Predicted binding to the chemotaxis protein CheW: questions and answers on a nanobody interface

The target is the purine-binding chemotaxis protein CheW from a Syntrophomonadaceae bacterium, possibly one domain of it: MDNIQVVAFRLGESTFAVDIMKVKEILKTQPVTKLPVSDLSLLGVIKVRGKIVPVVDSRAKLGIENTDMTDNSRLLLVEKAGTTVGMLVDEVTEVMTINQEQIEKAEDIGVSIENTGCIVGVAKIEDKLMTFLDTDLLL
The starting binder is a nanobody, numbered here sequentially along its chain: EVQLVESGGGLVQPGGSLRLSCAASGGTVSRFAVGWFRQAPGKEREFVAAIDSNLGVIAYADSVKGRFTISADNSKNTAYLQMNSLKPEDTAVYYCAKQRGLSWEDWGQGTLVTVSS

Backbone model:
């Protein structure tokens, strides 16, 4: 029996999930110091306990329109290749435990999911559609 | 707030087909997952199928896999449920709804499907 814990969150109207083991921390948003860079997904940097953390907005990679931050917006601090990256999300909805048997892997579905490359699976959890992401591929 | 209106229900013989429509206004069908649910007399509402057409993800209840197909037509702002090989146990009121986060909202008023001789 392989249960995993996930952080469920919203980008636009769509619901996504990531393995909680990849999430170091969930923060309220704070002003982002913009950088003069060419990467449109990089919003800038924030300072967390003395460390500089880049902040990305991955909505464009998923075909989701960018919107302004709101009071519901959150920063997911995620580990990527030994560093911490802040991922801006529109809302964190829940931390939940799911059974891996509920996940239909992207390779088993064999449809348009293949084209994004960062979607690893889809689950119906309590009658809700949830799309699982690999943060290493997304960010 | 999105308004969802179901249509296409009716009386059909076992083995027959129907296509249900879920027309949306006040929102764009490609921006959220649309789900179909059904409720038979004396039973709890159950999930049938869902589609997020922007992400290209689809899910079905086991009881309808291979018989039902969910789709969306963004130019008509409408989701569809094609129901083939219908059985008497498919008899129910069918509802569509919008998913936001971990909730289903903006429920339609339903369309009745009756599968009987």
């Amino acid at each position: 029996m392989d249960n995993i814990q996930v952080v469920a969150f919203r980008l636009g109207e769509s619901t996504f999930a990531v393995d909680i083991m990849k999430v170091k921390e969930i923060l309220k948003t704070q002003p982002v110091t913009k950088l003069p860079v060419s990467d449109l997904s990089l919003l800038g940097v924030i300072k967390v306990r003395g460390k500089i953390v880049p902040v990305v907005d991955s909505r464009a990679k998923l075909g989701i329109e960018n919107t302004d931050m709101t009071d519901n917006s959150r920063l997911l601090l995620v580990e990527k290749a030994g560093t911490t990256v802040g991922m801006l999300v529109d809302e964190v909805t829940e931390v939940m435990t799911i059974n891996q048997e509920q996940i239909e892997k992207a390779e088993d579905i064999g449809v348009s999911i293949e084209n994004t490359g960062c979607i690893v699976g889809v689950a119906k959890i309590e009658d809700k559609l949830m799309t699982f992401l690999d943060t290493d591929l997304l960010l | 707030e999105v308004q969802l209106v179901e249509s296409g229900g009716g009386l059909v013989q076992p083995g027959g087909s129907l296509r249900l429509s879920c027309a949306a206004s006040g929102g764009t069908v490609s921006r959220f997952a649309v789900g179909w649910f059904r409720q038979a007399p004396g039973k709890e509402r159950e999930f049938v199928a869902a589609i997020d057409s922007n992400l290209g993800v689809i899910a079905y209840a086991d009881s309808v896999k291979g018989r039902f197909t969910i789709s969306a037509d963004n130019s008509k702002n409408t989701a569809y449920l094609q129901m083939n090989s219908l059985k008497p146990e498919d008899t129910a009121v069918y509802y569509c709804a919008k998913q936001r986060g971990l909730s289903w909202e903006d429920w339609g008023q339903g369309t009745l499907v009756t599968v009987s001789s």
Every structure and every effect on binding described here is a presumably reasonable guess from a structure prediction model, not a measured result.

A first mutant carries p.Lys98Asn and p.Gly101Thr, both in CDR3 of the binder. Does it bind better or worse than the starting design?

Result: It is expected to be a much weaker binder, so the starting design remains the best design so far. There, binder Lys98 forms a salt bridge with the target's Glu13, and the backbone of Gly101 hydrogen-bonds to the target's Thr15. The mutant yields no dependable placement, so its new contacts cannot be read. One likely cost is that neutral asparagine cannot replace lysine's charge opposite Glu13; the share due to Thr101 is unknown.

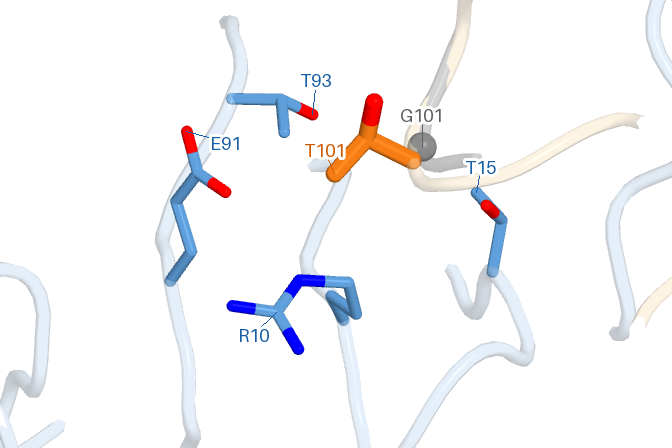
Close-up of p.Gly101Thr, with the old side chain gray, the new one orange and target residues, including Arg10, Thr15 and Thr93, blue. These views use one predicted model apiece and draw its polar contacts as dashes; some don't hold up in repeat predictions, and the text doesn't count them.

What does p.Phe32Leu, a single substitution in CDR1, do to the best design so far?

Result: It is predicted to leave binding essentially unchanged, and Phe32 is kept. Phe32 packs against the target's Glu13, and Leu32 does the same. Elsewhere, Leu55 gains packing on the target's Thr131 and Gln99 a hydrogen bond to Thr15, while Asn54 loses its bond to the backbone of Leu62. Both side chains are nonpolar, which may be why one stands in for the other.

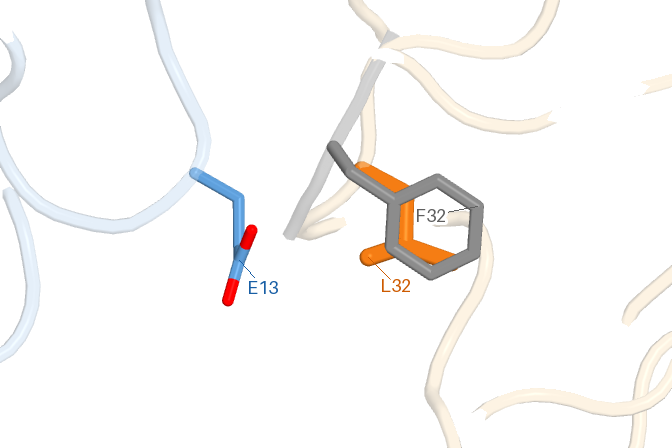
Close-up of p.Phe32Leu beside the target's Glu13.

The next mutant combines p.Val57Arg in CDR2 with p.Gly101Asp and p.Trp104Tyr in CDR3. How does it fare?

Result: Binding is predicted to weaken greatly, and none of the three is adopted. In the best design so far, Val57 packs on the target's Val122 and Leu129, the Gly101 backbone bonds to Thr15, and the Trp104 side chain bonds to the backbone of Asp127 while packing on Asp127 and Lys128. No trustworthy pose emerges for the mutant. A charged arginine is probably a poor match for nonpolar Val122 and Leu129, but the trial does not separate the three changes.

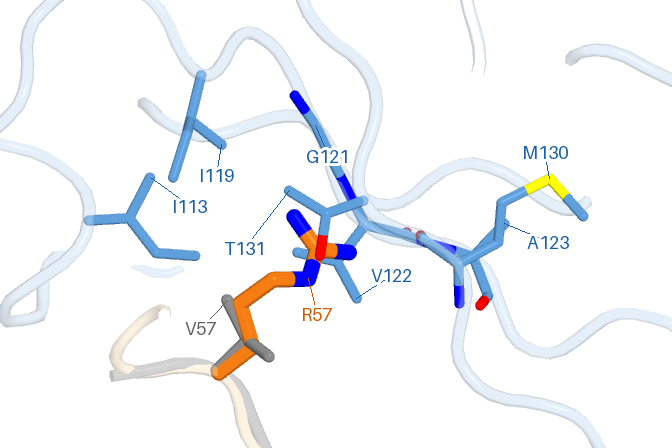
Close-up of p.Val57Arg, laid onto the earlier design's pose, near the target's Val122, Ile119 and Met130.

Suppose CDR1 takes p.Arg31Leu while CDR2 takes p.Ser53Ala and p.Asn54Ser. Is this mutant stronger or weaker?

Result: It is expected to be a much weaker binder, and the best design so far stands. Arg31 makes a salt bridge with the target's Glu65, and the Asn54 side chain hydrogen-bonds to the backbone of Leu62; Ser53 has no steady contact to lose. How the mutant would sit is too uncertain to describe. Leucine has no charge to pair with Glu65, a plausible part of the loss.

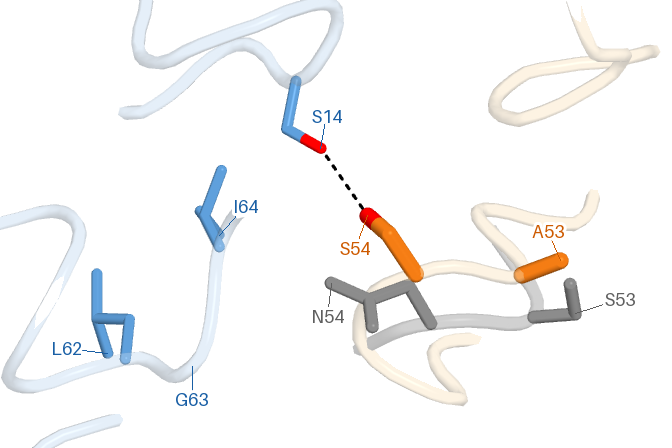
Close-up of p.Asn54Ser and p.Ser53Ala near the target's Ser14, Leu62, Gly63 and Ile64.

Three CDR2 substitutions arrive together: p.Asn54Arg, p.Gly56Glu and p.Val57Ile. What is the effect?

Result: This mutant is predicted to weaken binding, plainly though not as severely as some, and is set aside. Before the change, Asn54 bonds to the backbone of the target's Leu62, Gly56 only grazes Val111 and Ile113, and Val57 packs on Val122 and Leu129. The mutant's own contacts cannot be read with confidence. Charged Glu56 probably sits poorly beside nonpolar Val111 and Ile113, though the other two changes may matter as much.

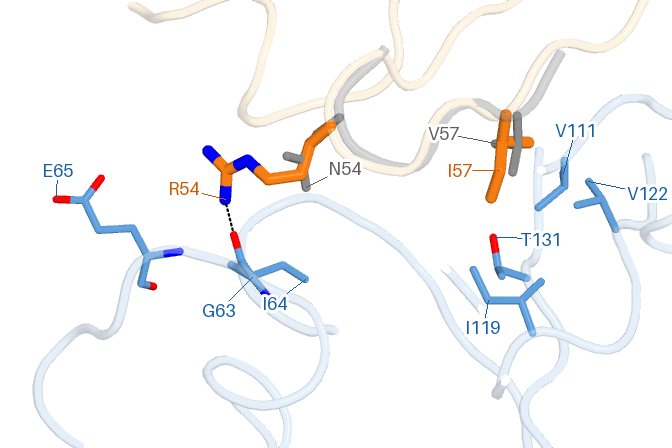
Close-up of p.Val57Ile and p.Asn54Arg near the target's Gly63, Glu65, Ile119 and Val122.

What if p.Ala50Phe in CDR2 is joined by p.Gln99Ser and p.Leu102Asp in CDR3?

Result: The mutant is expected to be a far weaker binder and is not kept. Ala50 packs on the target's Leu129. Gln99 packs on Lys128 and Leu129 and its side chain bonds to the backbone of Leu129, while Leu102 packs on Thr93, Glu94 and Lys128. The model finds no convincing arrangement after the changes. Aspartate at 102 would bring negative charge towards Glu94, which may contribute.

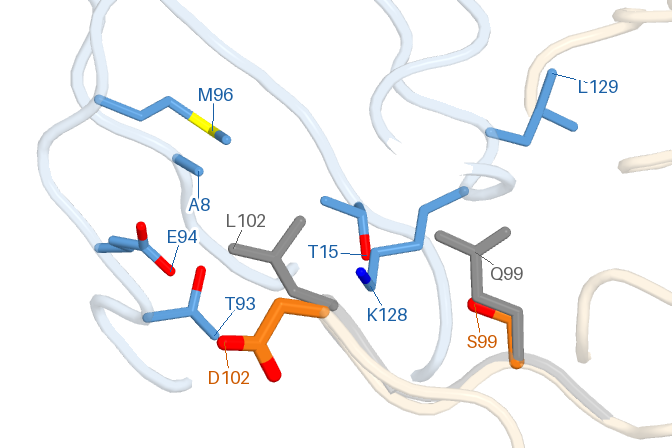
Close-up of p.Leu102Asp and p.Gln99Ser, laid onto the earlier design's pose, near the target's Thr93, Glu94, Lys128 and Leu129.

Now a single CDR3 substitution, p.Gln99Tyr. Does the larger aromatic residue help or hurt?

Result: It is predicted to strengthen binding, and Tyr99 is carried forward. It keeps Gln99's packing on the target's Lys128 and Leu129 and its bond to the Leu129 backbone, and adds packing and a hydrogen bond to Thr15. The pose shifts: Gly101 gains a backbone-to-backbone bond with Glu13 and Trp104 packs on Leu129, while Phe37 and Phe47 leave Asp127 and Val57 leaves Leu129. Tyrosine's larger ring and polar hydroxyl plausibly account for the extra contacts.

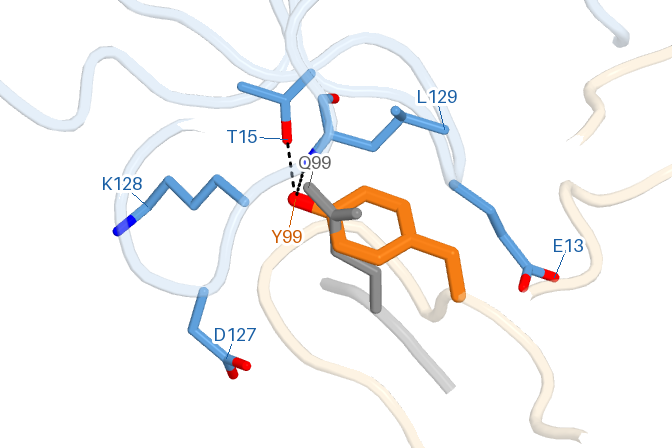
Close-up of p.Gln99Tyr near the target's Thr15, Lys128 and Leu129.

With Tyr99 in place, p.Arg100Tyr is tried alone in CDR3. Which way does binding go?

Result: The mutant is expected to be a weaker binder, so Arg100 stays. This is a puzzle locally, because Arg100 now hardly reaches the target's Glu13, whereas Tyr100 hydrogen-bonds to Arg10 and packs on Arg10 and Glu13. Elsewhere, Phe37 gains Asp127, Phe47 gains Leu129, and the Tyr60 backbone bonds to Lys124; but Ala50 loses Leu129 and Tyr99 loses its packing and hydrogen bond to Thr15. Those losses may outweigh the gains, though the contacts do not settle it.

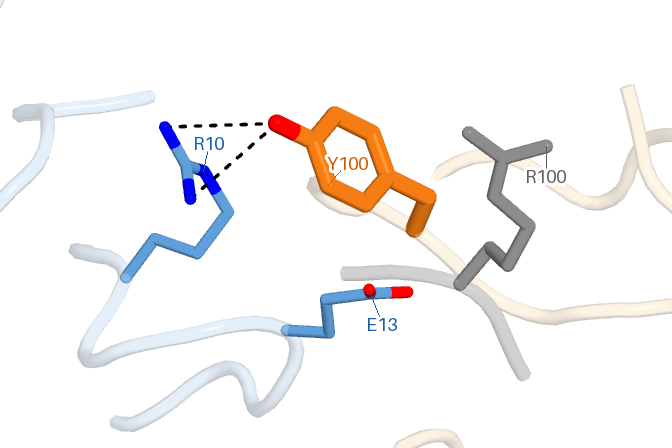
Close-up of p.Arg100Tyr beside the target's Arg10 and Glu13.

A fourfold mutant has p.Asn54Asp and p.Gly56Glu in CDR2, plus p.Lys98Pro and p.Ser103Val in CDR3. What follows?

Result: Binding is predicted to weaken greatly, and the best design so far is unchanged. In it, Asn54 lightly touches the target's Leu62, Gly63, Ile64 and Ile113, Gly56 brushes Ile109 and Ile113, and Ser103 brushes Asp127. Lys98 has the firm contact, a salt bridge with Glu13. The new interface cannot be resolved. Proline cannot supply the charge that Glu13 meets in Lys98, a likely cost among four changes.

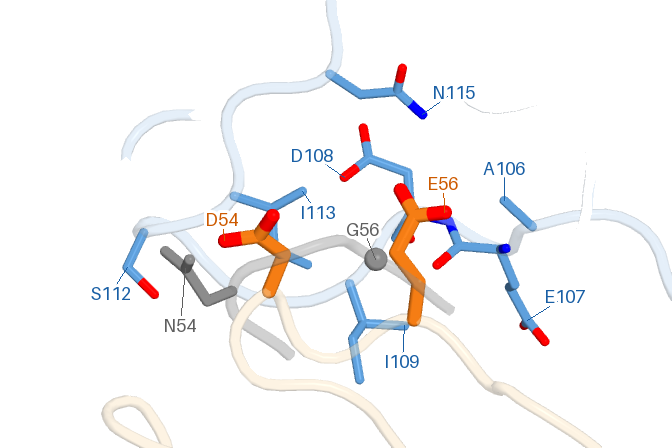
Close-up of p.Asn54Asp and p.Gly56Glu, laid onto the earlier design's pose, near the target's Ile109, Ser112 and Ile113.

How does the best design so far respond to p.Leu102Trp, on its own in CDR3?

Result: It is expected to become a much weaker binder, and Leu102 is retained. Leu102 packs on the target's Thr93 at this stage, and the mutant offers no reliable pose for comparison. Because this substitution is alone, the predicted loss belongs to it, at least in this setting. Tryptophan may simply be too bulky for the room this particular arrangement leaves.

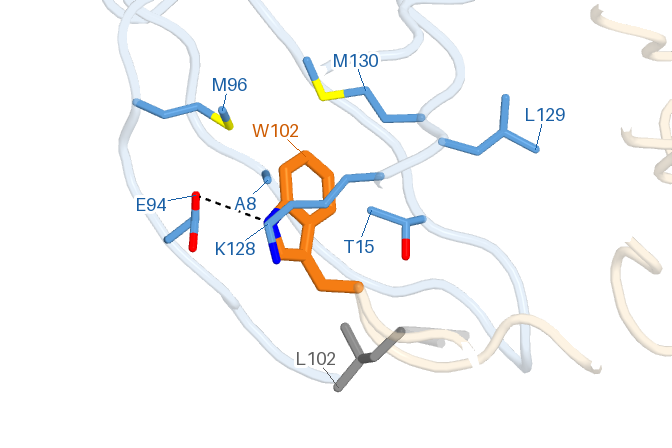
Close-up of p.Leu102Trp near the target's Thr15, Met96, Lys128 and Met130.

Consider p.Ser30Ala in CDR1, p.Asp52Lys in CDR2, and p.Tyr99Asn with p.Gly101Leu in CDR3. Does this mutant gain or lose?

Result: It loses heavily by prediction, as a far weaker binder, and nothing is carried forward. Ser30 has no steady contact. Asp52 hydrogen-bonds to the target's Ser14; Tyr99 bonds to Thr15 and to the Leu129 backbone and packs on Thr15, Lys128 and Leu129; and the Gly101 backbone bonds to Thr15 and to the backbone of Glu13. The mutant's placement is unclear. Asparagine offers much less surface than tyrosine, one possible cost of several.

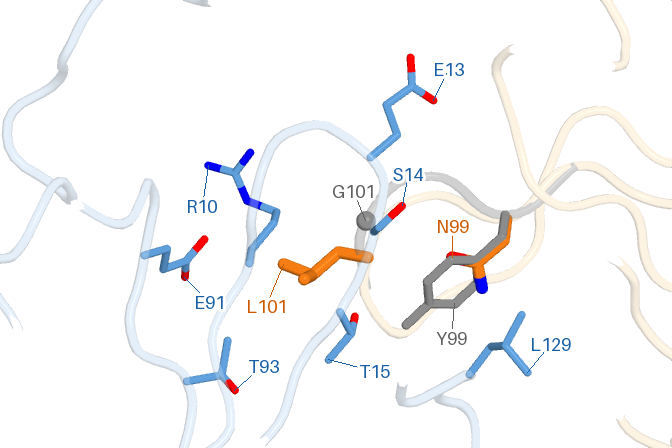
Close-up of p.Gly101Leu and p.Tyr99Asn, laid onto the earlier design's pose, near the target's Glu13, Thr15 and Leu129.

Another fourfold mutant brings p.Phe32Ile in CDR1, p.Ser53Thr in CDR2, and p.Tyr99Arg and p.Trp104Phe in CDR3. What is its fate?

Result: It is predicted to weaken binding greatly and is dropped. Phe32 and Ser53 only graze the target, at Glu13 and Ile113. Tyr99 holds Thr15, Lys128 and Leu129 as before, and Trp104 bonds to the backbone of Asp127 and packs on Asp127 and Leu129. No settled pose replaces these contacts. Phenylalanine has no polar group for the bond to Asp127, which probably contributes.

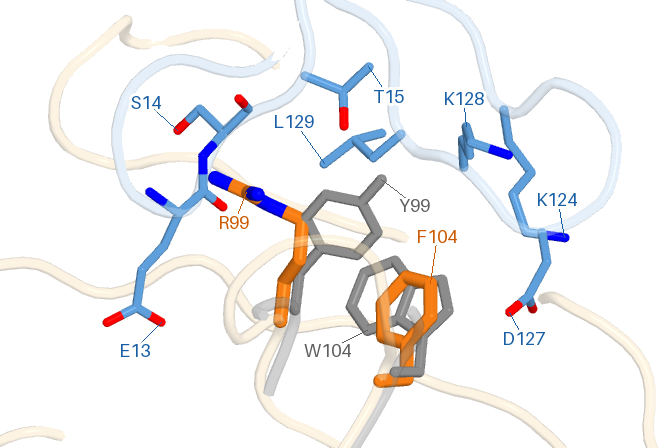
Close-up of p.Tyr99Arg and p.Trp104Phe, laid onto the earlier design's pose, near the target's Thr15, Asp127, Lys128 and Leu129.

Position 104 changes again, to p.Trp104Tyr, this time with its CDR3 neighbour p.Ser103Arg. Is the pair an improvement?

Result: Yes, the mutant is expected to be a stronger binder, and both substitutions are carried forward. Tyr104 keeps the bond to the backbone of the target's Asp127 and the packing on that residue, giving up Leu129. Arg103 has no steady contact, where Ser103 only brushed Asp127. In a shifted pose, Phe32 packs on Glu13 and Phe37 and Phe47 on Asp127, while Phe47 loses Lys124, Ala50 loses Leu129 and Tyr99 loses its hydrogen bond to Thr15. Tyrosine is both aromatic and polar, which may be why it can replace tryptophan here; the credit cannot be divided.

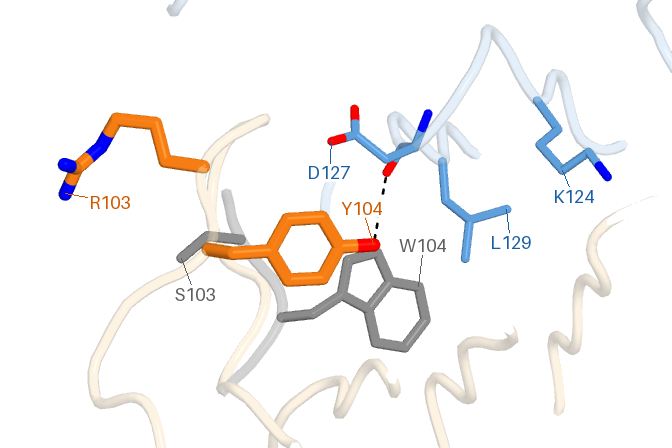
Close-up of p.Trp104Tyr and p.Ser103Arg near the target's Lys124, Asp127 and Leu129.

What comes of p.Gly56Pro and p.Ala59Arg in CDR2 with p.Tyr99Ser in CDR3?

Result: This mutant is expected to be a much weaker binder, leaving the best design so far in place. Gly56 barely meets the target's Val111, Ala59 packs on Lys124, and Tyr99 packs on Lys128 and Leu129 and bonds to the Leu129 backbone. What the mutant does instead cannot be said. Arginine at 59 would face the like charge of Lys124, a possible penalty beside the loss of Tyr99.

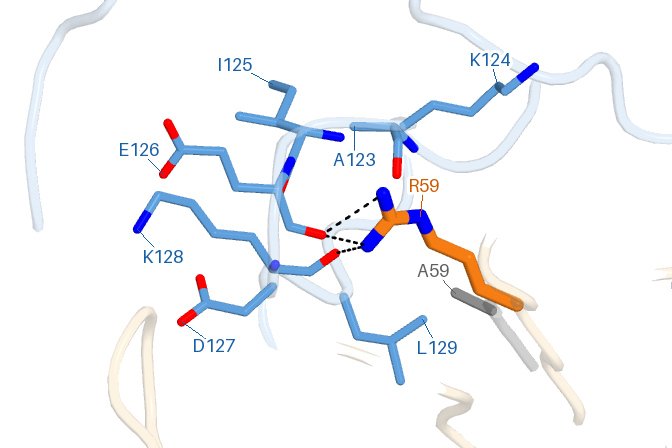
Close-up of p.Ala59Arg near the target's Ala123, Lys124, Asp127 and Leu129.

The next mutant joins p.Ala59Trp in CDR2 to p.Tyr99Gln and p.Leu102Trp in CDR3. Where does it land?

Result: It is predicted to strengthen binding, and all three substitutions are carried forward. Trp59 extends Ala59's contact with the target's Lys124 to Glu104, Val122, Ala123 and Leu129. Gln99 keeps the contacts Tyr99 had with Lys128 and Leu129. Leu102 packs on Ala8, Thr15, Thr93, Glu94, Lys128 and Met130; Trp102 gives up Ala8 and Glu94, adds Met96 and Ile125, and hydrogen-bonds to Glu126. Phe47 regains Lys124, Ala50 regains Leu129 and Asn54 regains the Leu62 backbone, while Leu55 loses Ser14 and Val57 loses Leu129. Tryptophan's broad nonpolar surface plausibly suits Met96 and Ile125, yet it failed alone earlier, so its surroundings seem to matter.

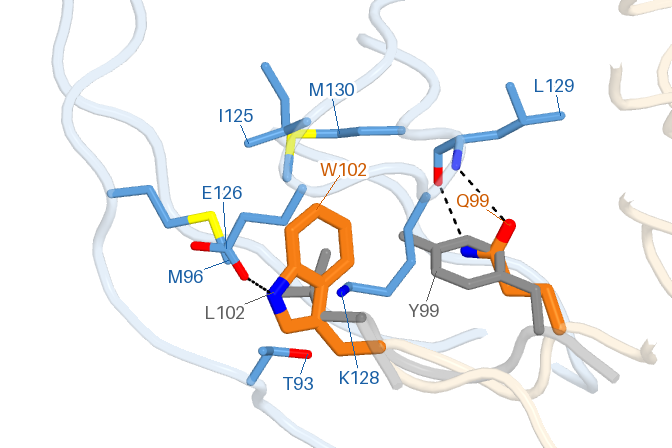
Close-up of p.Leu102Trp and p.Tyr99Gln near the target's Met96, Ile125, Glu126 and Leu129.

If p.Trp59Ala undoes the CDR2 change while p.Val29Ile is made in CDR1, how much is lost?

Result: Almost nothing, by prediction: binding stays about the same, and the best design so far keeps Val29 and Trp59. Neither Val29 nor Ile29 touches the target steadily. Trp59's packing on Glu104, Val122, Ala123, Lys124 and Leu129 shrinks to a light touch on Lys124 and Leu129. Trp102 gains packing on Glu126 and Gln99 loses it on Leu129. The broad contact of Trp59 therefore seems to add little net benefit.

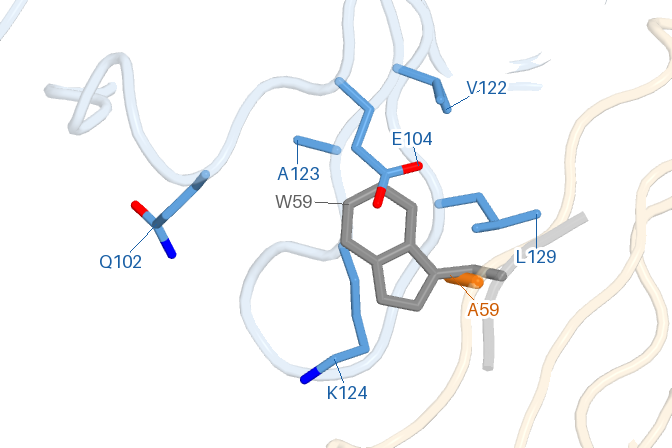
Close-up of p.Trp59Ala near the target's Glu104, Val122, Lys124 and Leu129.

Can the interface take p.Leu55His in CDR2 together with p.Gly101Asp in CDR3?

Result: Apparently not, since the mutant is expected to be a far weaker binder and is rejected. Leu55 packs on the target's Phe16, and the Gly101 backbone bonds to Thr15 and to the backbone of Glu13. No credible pose is available for the mutant. Aspartate at 101 would place a negative charge near Glu13, a likely problem, and the more polar histidine may add to it.

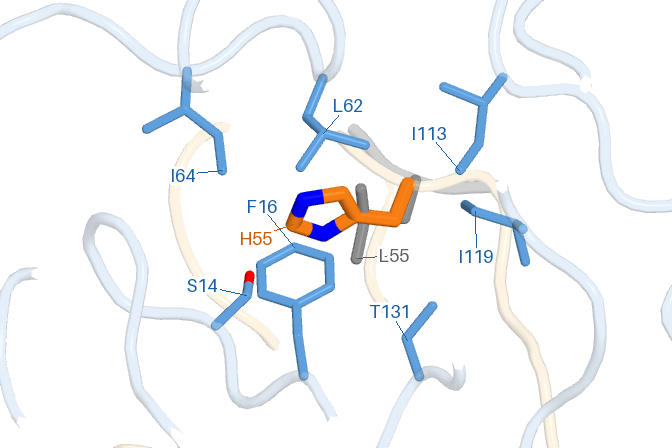
Close-up of p.Leu55His, laid onto the earlier design's pose, near the target's Phe16, Ile64, Ile119 and Thr131.

One more mutant combines p.Val29Ile in CDR1, p.Trp59Gln in CDR2, and p.Arg100Tyr and p.Glu105Asp in CDR3. Does it hold up?

Result: It is predicted to strengthen binding, and all four substitutions are adopted. Gln59 keeps the packing on the target's Val122, Ala123, Lys124 and Leu129 and adds hydrogen bonds to Glu104 and the Lys124 backbone. Arg100 has a salt bridge with Glu13 but lies near the like charge of Arg10; Tyr100 instead bonds to Arg10 and packs on both. Positions 29 and 105 make no steady contact before or after. Leu55 gains Ile119 and Thr131, and Trp102 gains Glu126. Relief of the charge clash at Arg10 may help, but Tyr100 was unfavorable alone in an earlier setting, so no single change earns the credit.

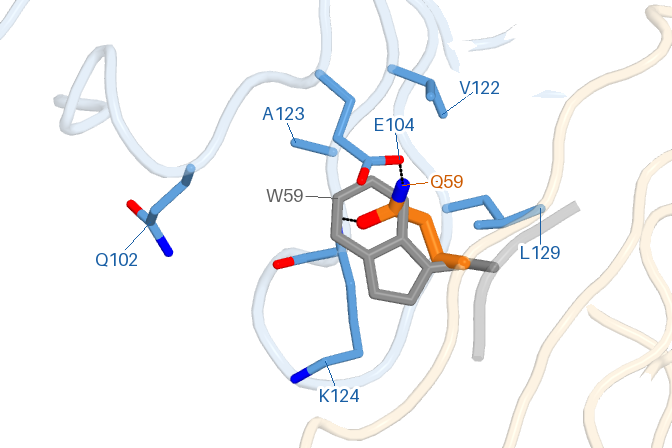
Close-up of p.Trp59Gln near the target's Glu104, Val122, Lys124 and Leu129.

That last mutant is the best design overall, predicted to bind far more strongly than the starting design: EVQLVESGGGLVQPGGSLRLSCAASGGTISRFAVGWFRQAPGKEREFVAAIDSNLGVIQYADSVKGRFTISADNSKNTAYLQMNSLKPEDTAVYYCAKQYGWRYDDWGQGTLVTVSS

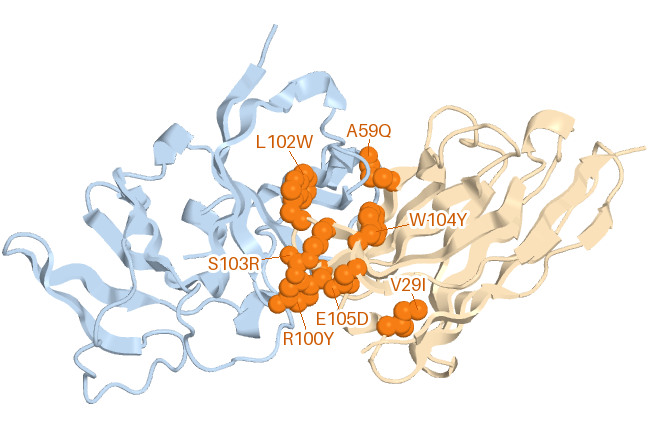
The whole final complex, with the target pale blue, the binder pale orange and the side chains that differ from the start shown as orange spheres.

What does this target want from a binder? The predictions favor positive charge opposite its acidic residues: Lys98 facing Glu13 and Arg31 facing Glu65. Mutants that lost either charge were far weaker, though always with other changes present. They also favor glycine at 101, whose backbone bonds to Thr15 and Glu13. Threonine, leucine and aspartate there all came with large predicted losses, again never alone.

In CDR2, small or nonpolar side chains at 50, 55 and 57 suit Leu129, Phe16 and Val122, and polar Asp52 and Asn54 reach Ser14 and the Leu62 backbone. Bulk at 50, charge at 57 and replacements at 54 or glycine 56 appeared only in weaker mutants, without being isolated. Position 59 is forgiving: alanine and tryptophan seem nearly equal, and glutamine fits in the best design, while arginine appeared only in a failed combination.

In CDR3, position 99 wants a side chain that packs on Lys128 and Leu129 and bonds to the Leu129 backbone. Glutamine and tyrosine both do so; serine, asparagine and arginine appeared only in failures. Position 104 favors an aromatic residue that can also bond to the Asp127 backbone, as tryptophan and tyrosine do. Tryptophan at 102 and tyrosine at 100 depend on their surroundings, each unfavorable alone yet present in the best design, so they are best tested in combination. What the predictions most advise against is negative charge near Glu13 or Glu94, positive charge near Lys124, and the loss of a charge that already has a partner.